# Designing an antibody Fv against an archaeal Rpb5 domain protein

The target is the RNA polymerase subunit H/Rpb5 C-terminal domain-containing protein from an unclassified Candidatus Micrarchaeota.

Target sequence: MSEKNSEPTVHILVPKMEVASATDVEALCSKHGISIENLPRIRVTDHALIPIGPKVGDIIKVFRQSPTTGDESLYYRLVVE

Starting Fv, numbered sequentially along each chain: VH: QVQLQQSGAELVKPGASVKLSCKASGYIFILFEIYWVKQRPGQGLEWIGEIEGLGGYSNFNEKFKSKATLTVDKSSSTAYMQLSSLTSEDSAVYYCTRQDDGHYWGQGTLVTVSA VL: DIQMTQSPASLSVSVGETVTITCRASENIYKNLAWYQQKQGKSPQLLVYAASKLADGVPSRFSGSGSGTQYSLKINSLQSEDFGSYYCQHEGFNILTFGGGTKLEIK

In silico complex, binder last:
């Protein structure tokens, strides 16, 4: 089933994203035993970030469903120049 | 140092399936995505899909949605791509790549589909 | 989806000449553009990222420029090792979009 002619469905497939709260960042780092510097980067000018408008240094929370369970998975990106 | 080491060349018959591997090292695998790219001889680069190492979410170029299946094995830091129902159009070099603020590419795997 | 139109498709030039390859995006990509060189039998090698930033180890005769929808790769004083294929790529999250490529051949 295609939604190619509707307004939002012509764009690229971009997962749901939002700026992570301080609480989210702390939980992430504690849970995985990592620091912010371990995170994958995303450039502040990335096309996917246009609707969000984040600042350099923000951490982006990415929402994706697991293909095996259907549950959403969480993934993070550090915004850089 | 980030490295992506791909499996060796495959010679397969039409109608068969093949499973290609991409072993990652030099970074925390579960935090990143692996992308797969096709290049037919003398042709350009064509995106197939991507898979995240943490949740296993996959996103595909619609052209390849029924052709390719992506999986990961977190314990070995390895991404896999299975290509099904092979035809001569599937003869190509297949790359894995990590695309973030870096641009890291595997060495490619040649797949030749021959009767 | 964002489309990348690369030109020319091929170019026949002599060592020492200056070459310009262009890439047009279907919408503003905010300088999120990479250039690759690919030699026969090898994986793509990054030349330029963020439209104009030279990757480590890339000779200064290579330069990238552009903004909005129009981008260029320039090669000054072409060397024999510069022959091969060149691709632009939109540096987007979650999706890779490539230009059609430019084959650079010895005249």
């Amino acid at each position: 089933m295609s939604e190619k002619n509707s307004e939002p469905t012509v764009h690229i497939l971009v997962p749901k994203m939002e700026v992570a709260s301080a609480t989210d960042v702390e939980a992430l780092c504690s849970k995985h035993g990592i620091s912010i510097e371990n995170l994958p980067r995303i450039r502040v000018t990335d096309h996917a970030l246009i609707p969000i408008g984040p600042k350099v240094g923000d951490i982006i929370k990415v929402f994706r469903q697991s293909p095996t369970t259907g549950d959403e998975s969480l993934y993070y990106r550090l915004v850089v120049e | 140092q980030v490295q992506l080491q791909q499996s060796g060349a495959e010679l397969v018959k039409p109608g068969a399936s093949v499973k290609l591997s991409c072993k990652a090292s030099g970074y925390i695998f579960i935090l990143f995505e692996i992308y797969w790219v096709k290049q037919r001889p003398g042709q350009g680069l064509e995106w197939i899909g991507e898979i995240e190492g943490l949740g296993g979410y996959s996103n595909f170029n619609e052209k390849f949605k029924s052709k390719a299946t992506l999986t990961v094995d977190k314990s070995s830091s390895t991404a896999y791509m299975q290509l099904s129902s092979l035809t001569s159009e599937d003869s190509a070099v297949y790359y894995c790549t990590r695309q973030d603020d870096g641009h890291y590419w595997g060495q490619g795997t040649l797949v030749t589909v021959s009767a | 989806d964002i489309q990348m139109t690369q030109s020319p498709a091929s170019l026949s030039v002599s060592v020492g000449e200056t070459v310009t390859i262009t890439c047009r995006a279907s919408e503003n990509i905010y300088k999120n553009l990479a250039w690759y060189q690919q030699k026969q039998g090898k994986s793509p090698q990054l030349l330029v990222y963020a439209a104009s930033k030279l990757a480590d180890g890339v000779p200064s005769r290579f330069s990238g420029s552009g903004s909005g929808t129009q981008y260029s790769l320039k090669i000054n004083s072409l060397q024999s090792e510069d022959f091969g294929s060149y691709y632009c790529q939109h540096e987007g999250f979650n999706i890779l979009t490539f230009g059609g490529g430019t084959k650079l051949e010895i005249k």

All structures and binding effects here are computed predictions that experiments would have to confirm.

## Design 1

Given heavy-chain Glu33Asp + light-chain Tyr30Phe, the variant is expected to bind better than the starting Fv. In CDR-H1, Glu33 forms salt bridges with target Arg64 and Arg77; the shorter Asp keeps the Arg64 bridge and rests against target Tyr75. Heavy-chain Glu52 also gains a bridge to Arg64. In CDR-L1, Phe30 retains tyrosine's contact with target Ile50 and adds His47. This comparison cannot divide the credit. Both substitutions are kept, and the design becomes the reference, the best so far and the base for further changes.

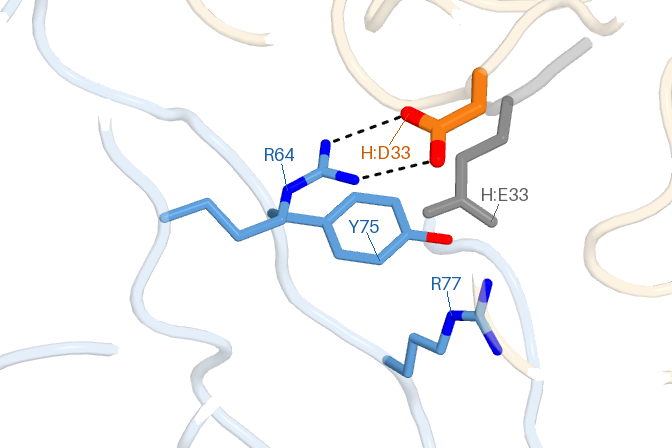
Heavy-chain Glu33Asp near target Arg64, Tyr75 and Arg77, with the old side chain gray, the new one orange and target residues blue. Only one of the repeated predictions is pictured each time, with dashes for its possible hydrogen bonds; the description keeps to bonds found in a majority of the models.

## Design 2

If heavy-chain Ile30Thr is applied, predicted binding goes down. This CDR-H1 isoleucine lies against target His32 and Leu74, whereas threonine only grazes His32 and Tyr75. The binder shifts, and heavy-chain Ile28 and Leu31 both leave target Asn38. New polar contacts form elsewhere, but apparently do not repay the lost packing. The reference keeps Ile30.

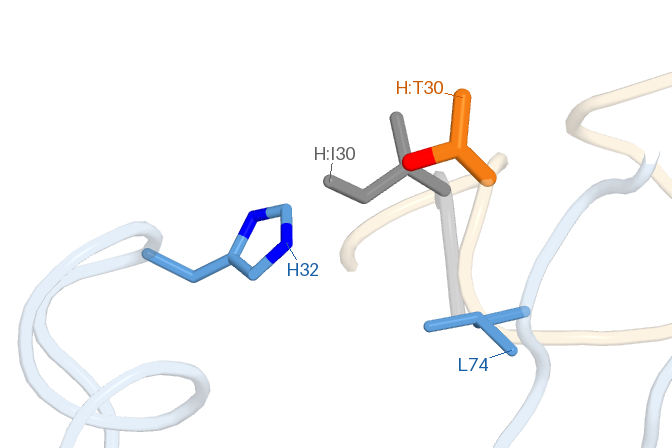
Heavy-chain Ile30Thr with target His32 and Leu74.

## Design 3

With heavy-chain Phe32Lys + Asn59Ile, the binder is predicted to bind the target far less avidly. In the reference, Phe32 of CDR-H1 sits on target Pro40, while Asn59 of CDR-H2 hardly reaches target Leu13. The variant has no reliably modelled complex. Putting a charge where a ring meets proline is a plausible cost, but the two effects cannot be separated. Neither substitution is kept.

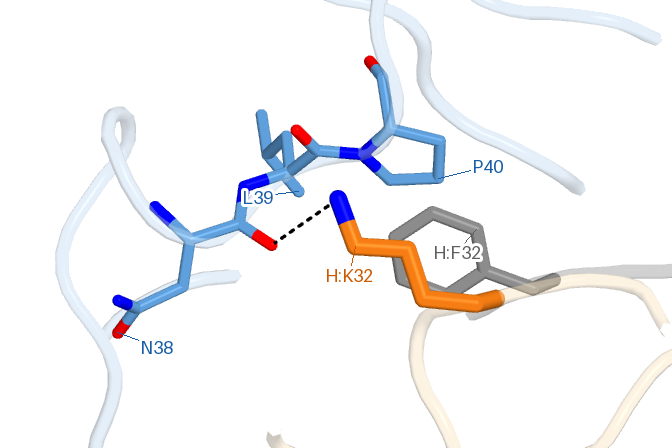
Heavy-chain Phe32Lys with target Asn38, Leu39 and Pro40.

## Design 4

The binder bearing heavy-chain Asp101Tyr is predicted to stick to the target about as well as the reference. Asp101 in CDR-H3 lies against target Arg41 and hydrogen-bonds to its backbone. Tyrosine loses that bond but stays against Arg41 and reaches target Val80. Added packing may offset the lost polar contact, although contacts change elsewhere too. Asp101 stays.

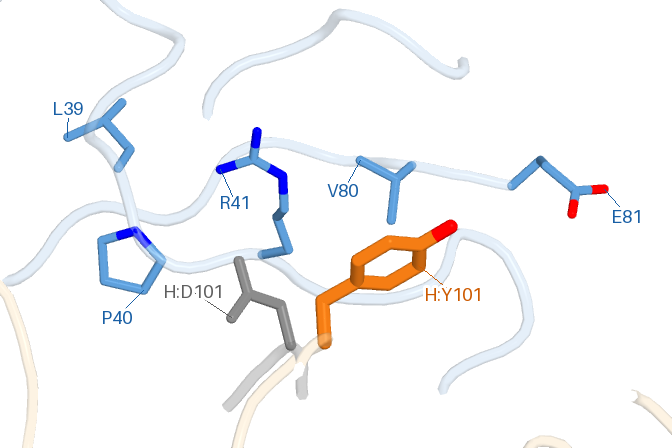
Heavy-chain Asp101Tyr with target Pro40, Arg41 and Val80.

## Design 5

Computational scoring of heavy-chain Ser58Thr + light-chain Ile95Thr places the pair below the reference. In CDR-H2, serine and threonine both merely brush the target loop around Pro67. In CDR-L3, Ile95 rests on target Leu13, while the smaller, more polar threonine finds no stable partner. That lost hydrophobic contact is a likely contributor, though target Leu74 and Tyr75 also lose contacts. The pair is discarded.

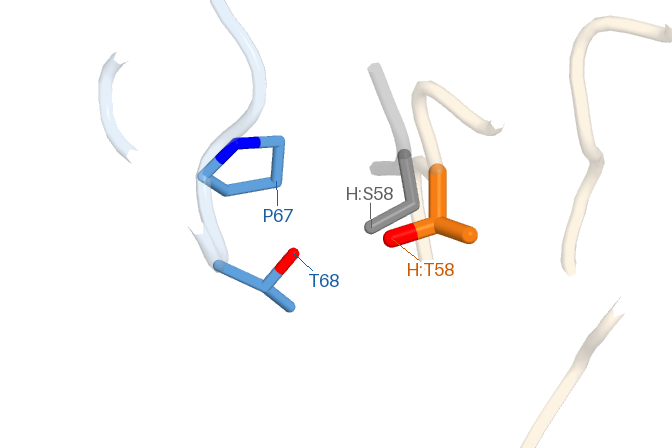
Heavy-chain Ser58Thr with target Pro67 and Thr68.

## Design 6

Should heavy-chain Tyr57Glu + Asp100Val be made, predicted recognition of the target deteriorates sharply. Tyr57 in CDR-H2 lies along target Arg64, and Asp100 in CDR-H3 touches target Pro40 and pairs with Arg77. No dependable pose emerges for the variant. It gives up both an aromatic surface and a salt bridge, and either loss could matter. The reference is unchanged.

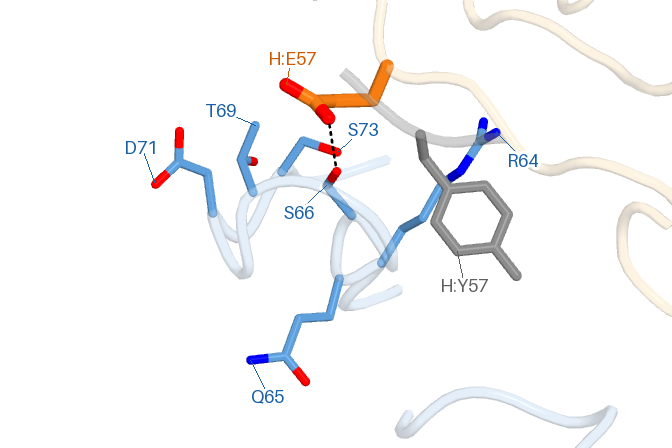
Heavy-chain Tyr57Glu with target Arg64, Gln65 and Ser66.

## Design 7

Given heavy-chain Leu54Phe + light-chain Phe93Tyr, the variant is expected to roughly equal the reference in binding. At position 54 in CDR-H2, either side chain meets target Leu74. Phe93 in CDR-L3 contacts target Pro15, Met17, Val62, Tyr75 and Arg77. Tyrosine trades Val62 and Arg77 for Ala48 and a backbone hydrogen bond with target Asp46. The substitutions may each be neutral or may cancel, and neither is kept.

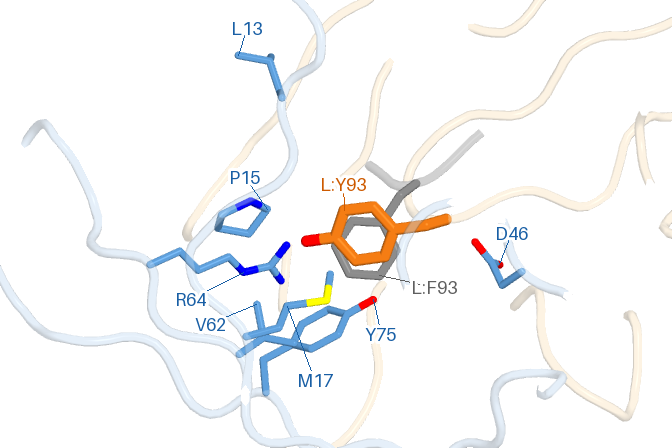
Light-chain Phe93Tyr with target Pro15, Met17, Asp46 and Tyr75.

## Design 8

If heavy-chain Tyr57Phe + light-chain Phe93Leu is applied, predicted binding falls steeply. The first removes the hydroxyl from the ring lying on target Arg64. The second puts a smaller, branched side chain where phenylalanine spans the patch around target Pro15 and Met17. The complex cannot be modelled with confidence, so there are no new contacts to interpret. The pair is rejected.

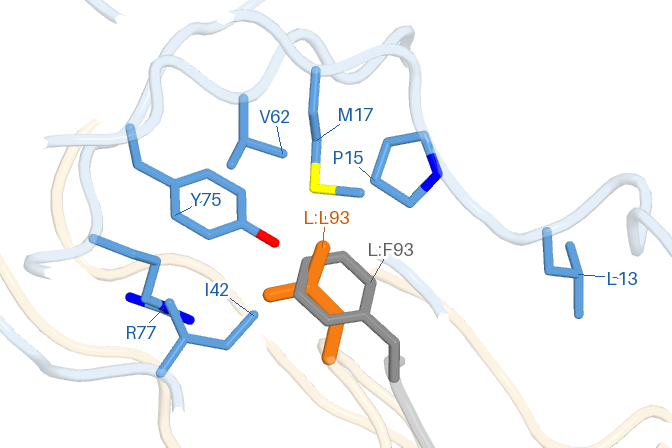
Light-chain Phe93Leu, one of two substitutions, with target Pro15, Met17, Val62 and Tyr75.

## Design 9

With light-chain Phe93Leu alone, the binder is predicted to bind less avidly than the reference. Leucine keeps target Met17 and gains Ala48, but loses Pro15, Val62, Tyr75 and Arg77, suggesting a poorer fit despite its hydrophobicity. The predicted decline is milder than in Design 8, which implies that heavy-chain Tyr57Phe adds harm there. Phe93 stays.

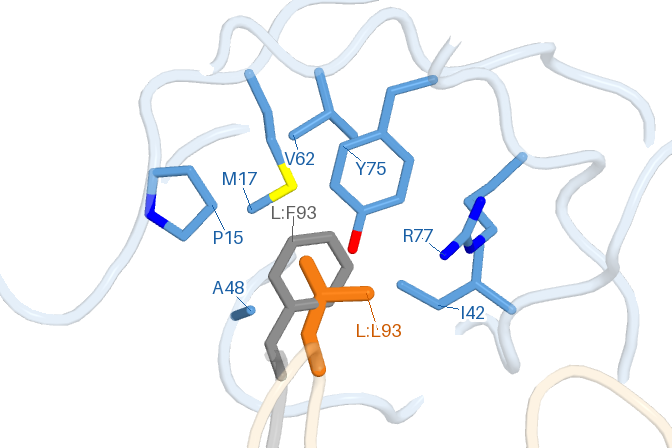
Light-chain Phe93Leu with target Pro15, Met17, Ala48 and Val62.

## Design 10

The binder bearing heavy-chain Asp100Gly + light-chain Ile95Lys is predicted to stick far worse than the reference. Glycine gives up the contact with target Pro40 and the salt bridge to Arg77, making a backbone-to-backbone hydrogen bond with Arg41 instead. Lysine loses isoleucine's hold on target Leu13. Heavy-chain Asp33 picks up Arg77, seemingly without compensating. Either substitution could drive the decline, and both are dropped.

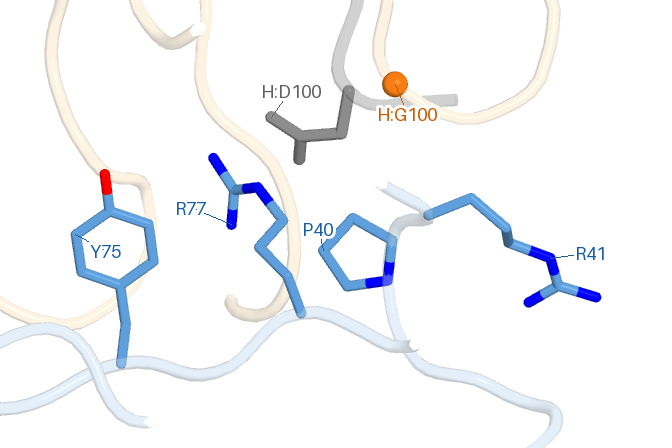
Heavy-chain Asp100Gly with target Pro40, Arg41 and Arg77.

## Design 11

Computational scoring of light-chain Phe93Pro places it far below the reference. Proline maintains none of phenylalanine's contacts around target Pro15 and Met17. The binder moves, and heavy-chain Ile30 and Leu54 lose target Leu74. Because proline restricts the backbone and lacks an amide hydrogen, it may distort CDR-L3 as well as vacating the patch. It is not retained.

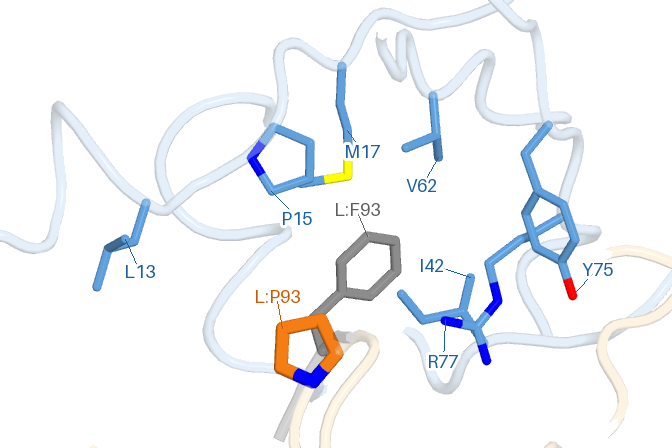
Light-chain Phe93Pro with target Pro15, Met17, Tyr75 and Arg77.

## Design 12

Should heavy-chain Leu31Phe be made, predicted recognition deteriorates markedly. This CDR-H1 leucine nestles among target Ile34, Asn38, Leu39 and Leu74. Phenylalanine keeps Ile34 and Leu39 but exchanges the others for Leu28 and His32. The pose changes, and heavy-chain Ile28 and Leu54 lose target contacts too. The ring is probably too bulky to sit as leucine does, and Leu31 stays.

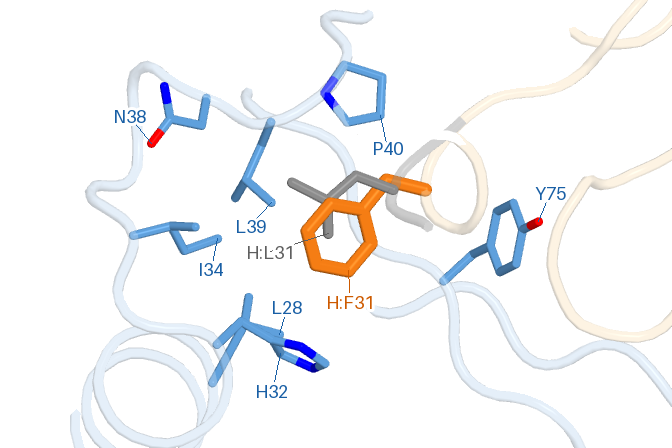
Heavy-chain Leu31Phe with target Leu28, His32, Ile34, Asn38 and Leu39.

## Design 13

Given heavy-chain Leu54Gly, the variant is expected to surpass the reference in binding. Glycine abandons leucine's contact with target Leu74, and heavy-chain Glu50 loses its bridge to target Arg64. Farther along CDR-H2, however, Ser58 gains hydrogen bonds to target Ser66 and Thr68, and Asn59 meets Pro67. Glycine's backbone freedom may let CDR-H2 settle against this target loop, an option neither leucine nor phenylalanine offers as readily. This design becomes the reference.

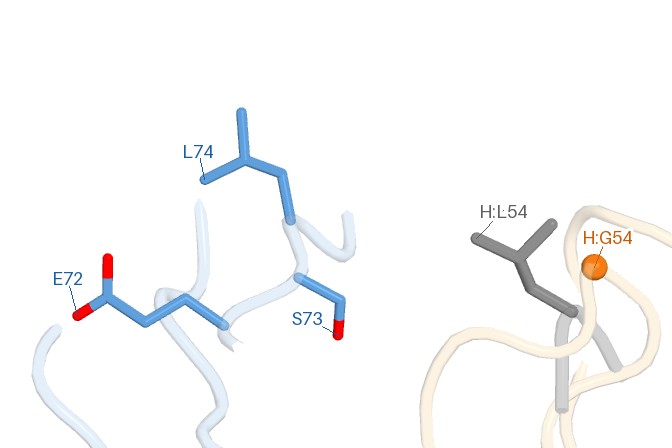
Heavy-chain Leu54Gly with target Glu72, Ser73 and Leu74.

## Design 14

If light-chain Phe93Thr is applied, predicted binding stays about flat. In the current reference, Phe93 covers target Pro15, Met17 and Ala48, while threonine only skims Asp46, Ala48 and Arg77. The contacts do not explain why this is tolerated when leucine was not. The interface may depend less on position 93 after heavy-chain Leu54Gly, but that remains untested. Phe93 is retained.

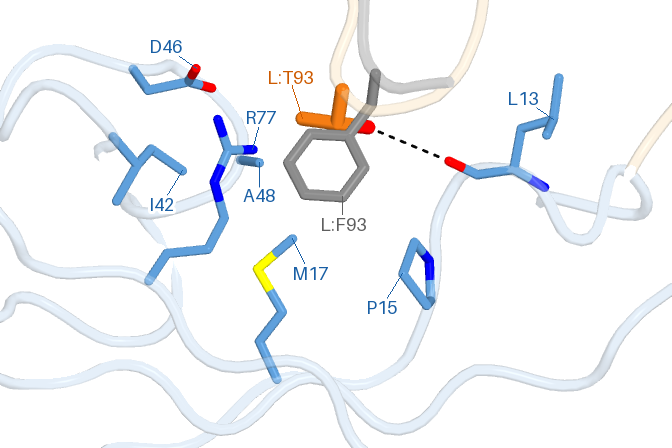
Light-chain Phe93Thr with target Pro15, Met17, Asp46 and Ala48.

## Design 15

With light-chain Phe30Tyr, the binder is expected to bind the target less avidly. Phenylalanine lies against target His47, whereas tyrosine contacts Ile50 instead, and heavy-chain Asn59 loses target Pro67. The hydroxyl may hinder the ring's approach to the histidine. This reversal isolates one half of Design 1 and supports a contribution from Phe30, which is kept.

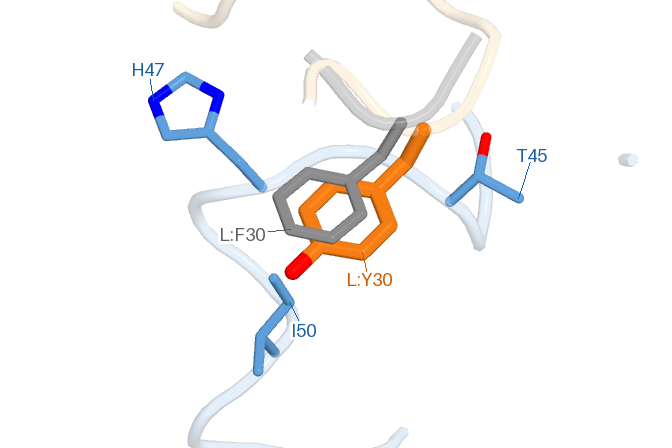
Light-chain Phe30Tyr with target Thr45, His47 and Ile50, the old binder overlaid on the new pose.

## Design 16

The binder bearing heavy-chain Ile30Thr, now alongside Gly54, is predicted to stick worse than the reference. Isoleucine touches target His32, while threonine makes no lasting contact. Heavy-chain Ser58 also loses its hydrogen bonds to target Ser66 and Thr68. Together with Design 2, this suggests that the larger nonpolar side chain helps seat the heavy chain. Ile30 remains.

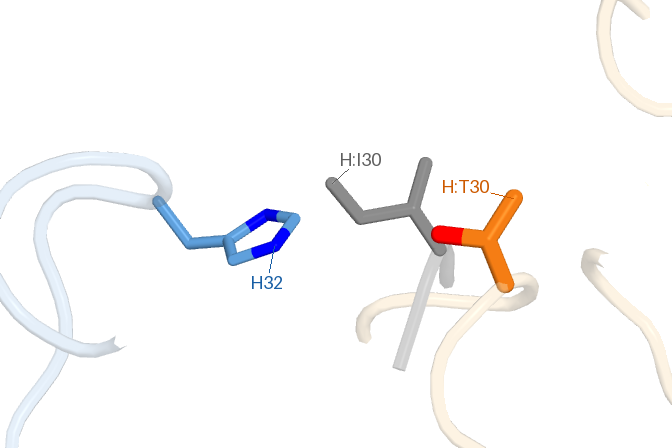
Heavy-chain Ile30Thr with target His32.

## Design 17

Computational scoring of heavy-chain Phe32Ile places it far below the reference. Phe32 spreads across target Asn38, Leu39 and Pro40, and with isoleucine no credible pose is found. Hydrophobicity alone thus seems insufficient, and the broad, flat ring is probably what suits this surface. That reading also fits the lysine variant of Design 3. Phe32 stays.

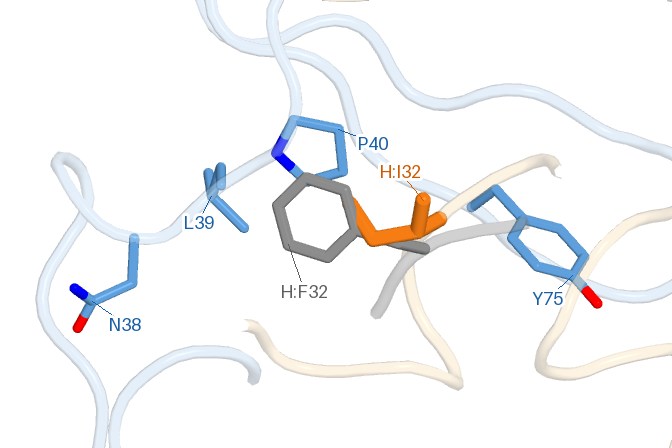
Heavy-chain Phe32Ile with target Asn38, Leu39 and Pro40.

## Design 18

Should heavy-chain Ser58Lys be made, predicted recognition improves. Serine hydrogen-bonds to target Ser66 and Thr68. Lysine makes backbone hydrogen bonds with Ser66, Thr69 and Asp71, and forms a salt bridge with Asp71. The binder repositions, bringing heavy-chain Tyr57 onto target Asp71 and Ser73 while contacts with Pro67 are lost. Lysine's reach and positive charge, which serine and threonine lack, probably account for the gain. This design becomes the reference.

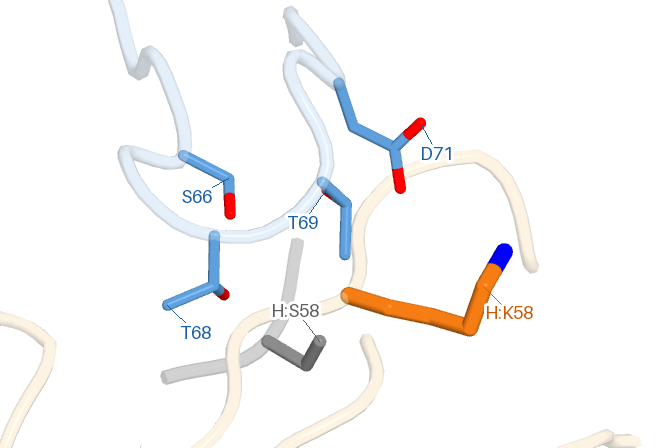
Heavy-chain Ser58Lys with target Ser66, Thr68, Thr69 and Asp71.

## The final design

The best design combines heavy-chain Glu33Asp + Leu54Gly + Ser58Lys with light-chain Tyr30Phe. It is predicted to bind far better than the starting Fv, and its interface is modelled with confidence.

Final sequence: VH: QVQLQQSGAELVKPGASVKLSCKASGYIFILFDIYWVKQRPGQGLEWIGEIEGGGGYKNFNEKFKSKATLTVDKSSSTAYMQLSSLTSEDSAVYYCTRQDDGHYWGQGTLVTVSA VL: DIQMTQSPASLSVSVGETVTITCRASENIFKNLAWYQQKQGKSPQLLVYAASKLADGVPSRFSGSGSGTQYSLKINSLQSEDFGSYYCQHEGFNILTFGGGTKLEIK

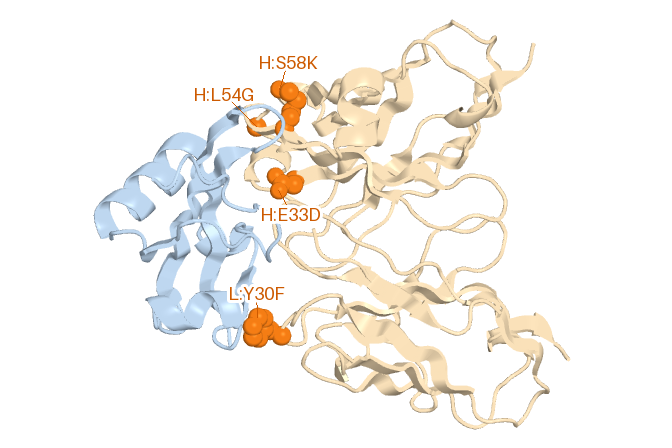
The final complex, with the target pale blue, the binder pale orange and side chains that differ from the start as orange spheres.

## What the predictions favor

Against the target surface from His32 to Pro40, the predictions favor closely fitted nonpolar side chains: heavy-chain Ile30, Leu31 and Phe32. Avoid threonine at 30, a bulky ring at 31 and loss of the ring at 32.

Target Arg64 is met by the acidic heavy-chain Asp33 and Glu52, although Glu33Asp is never tested alone. Heavy-chain Tyr57 and Asp100 also appear worth preserving, with the caution that their replacements all come in pairs. Heavy-chain position 101, beside target Arg41, accepts either aspartate or tyrosine.

Along the target segment from Ser66 to Asp71, the predictions favor hydrogen bonds from CDR-H2, with a flexible glycine at heavy-chain 54 and a long, positive lysine at 58 to reach Asp71.

In the light chain, phenylalanine is preferred to tyrosine at position 30, facing target His47. Phe93 covers target Pro15 and Met17, but a ring is not always required: threonine is tolerated alongside heavy-chain Gly54, whereas leucine and especially proline lower predicted binding without it. Ile95 is best left nonpolar, on the weaker evidence of paired substitutions.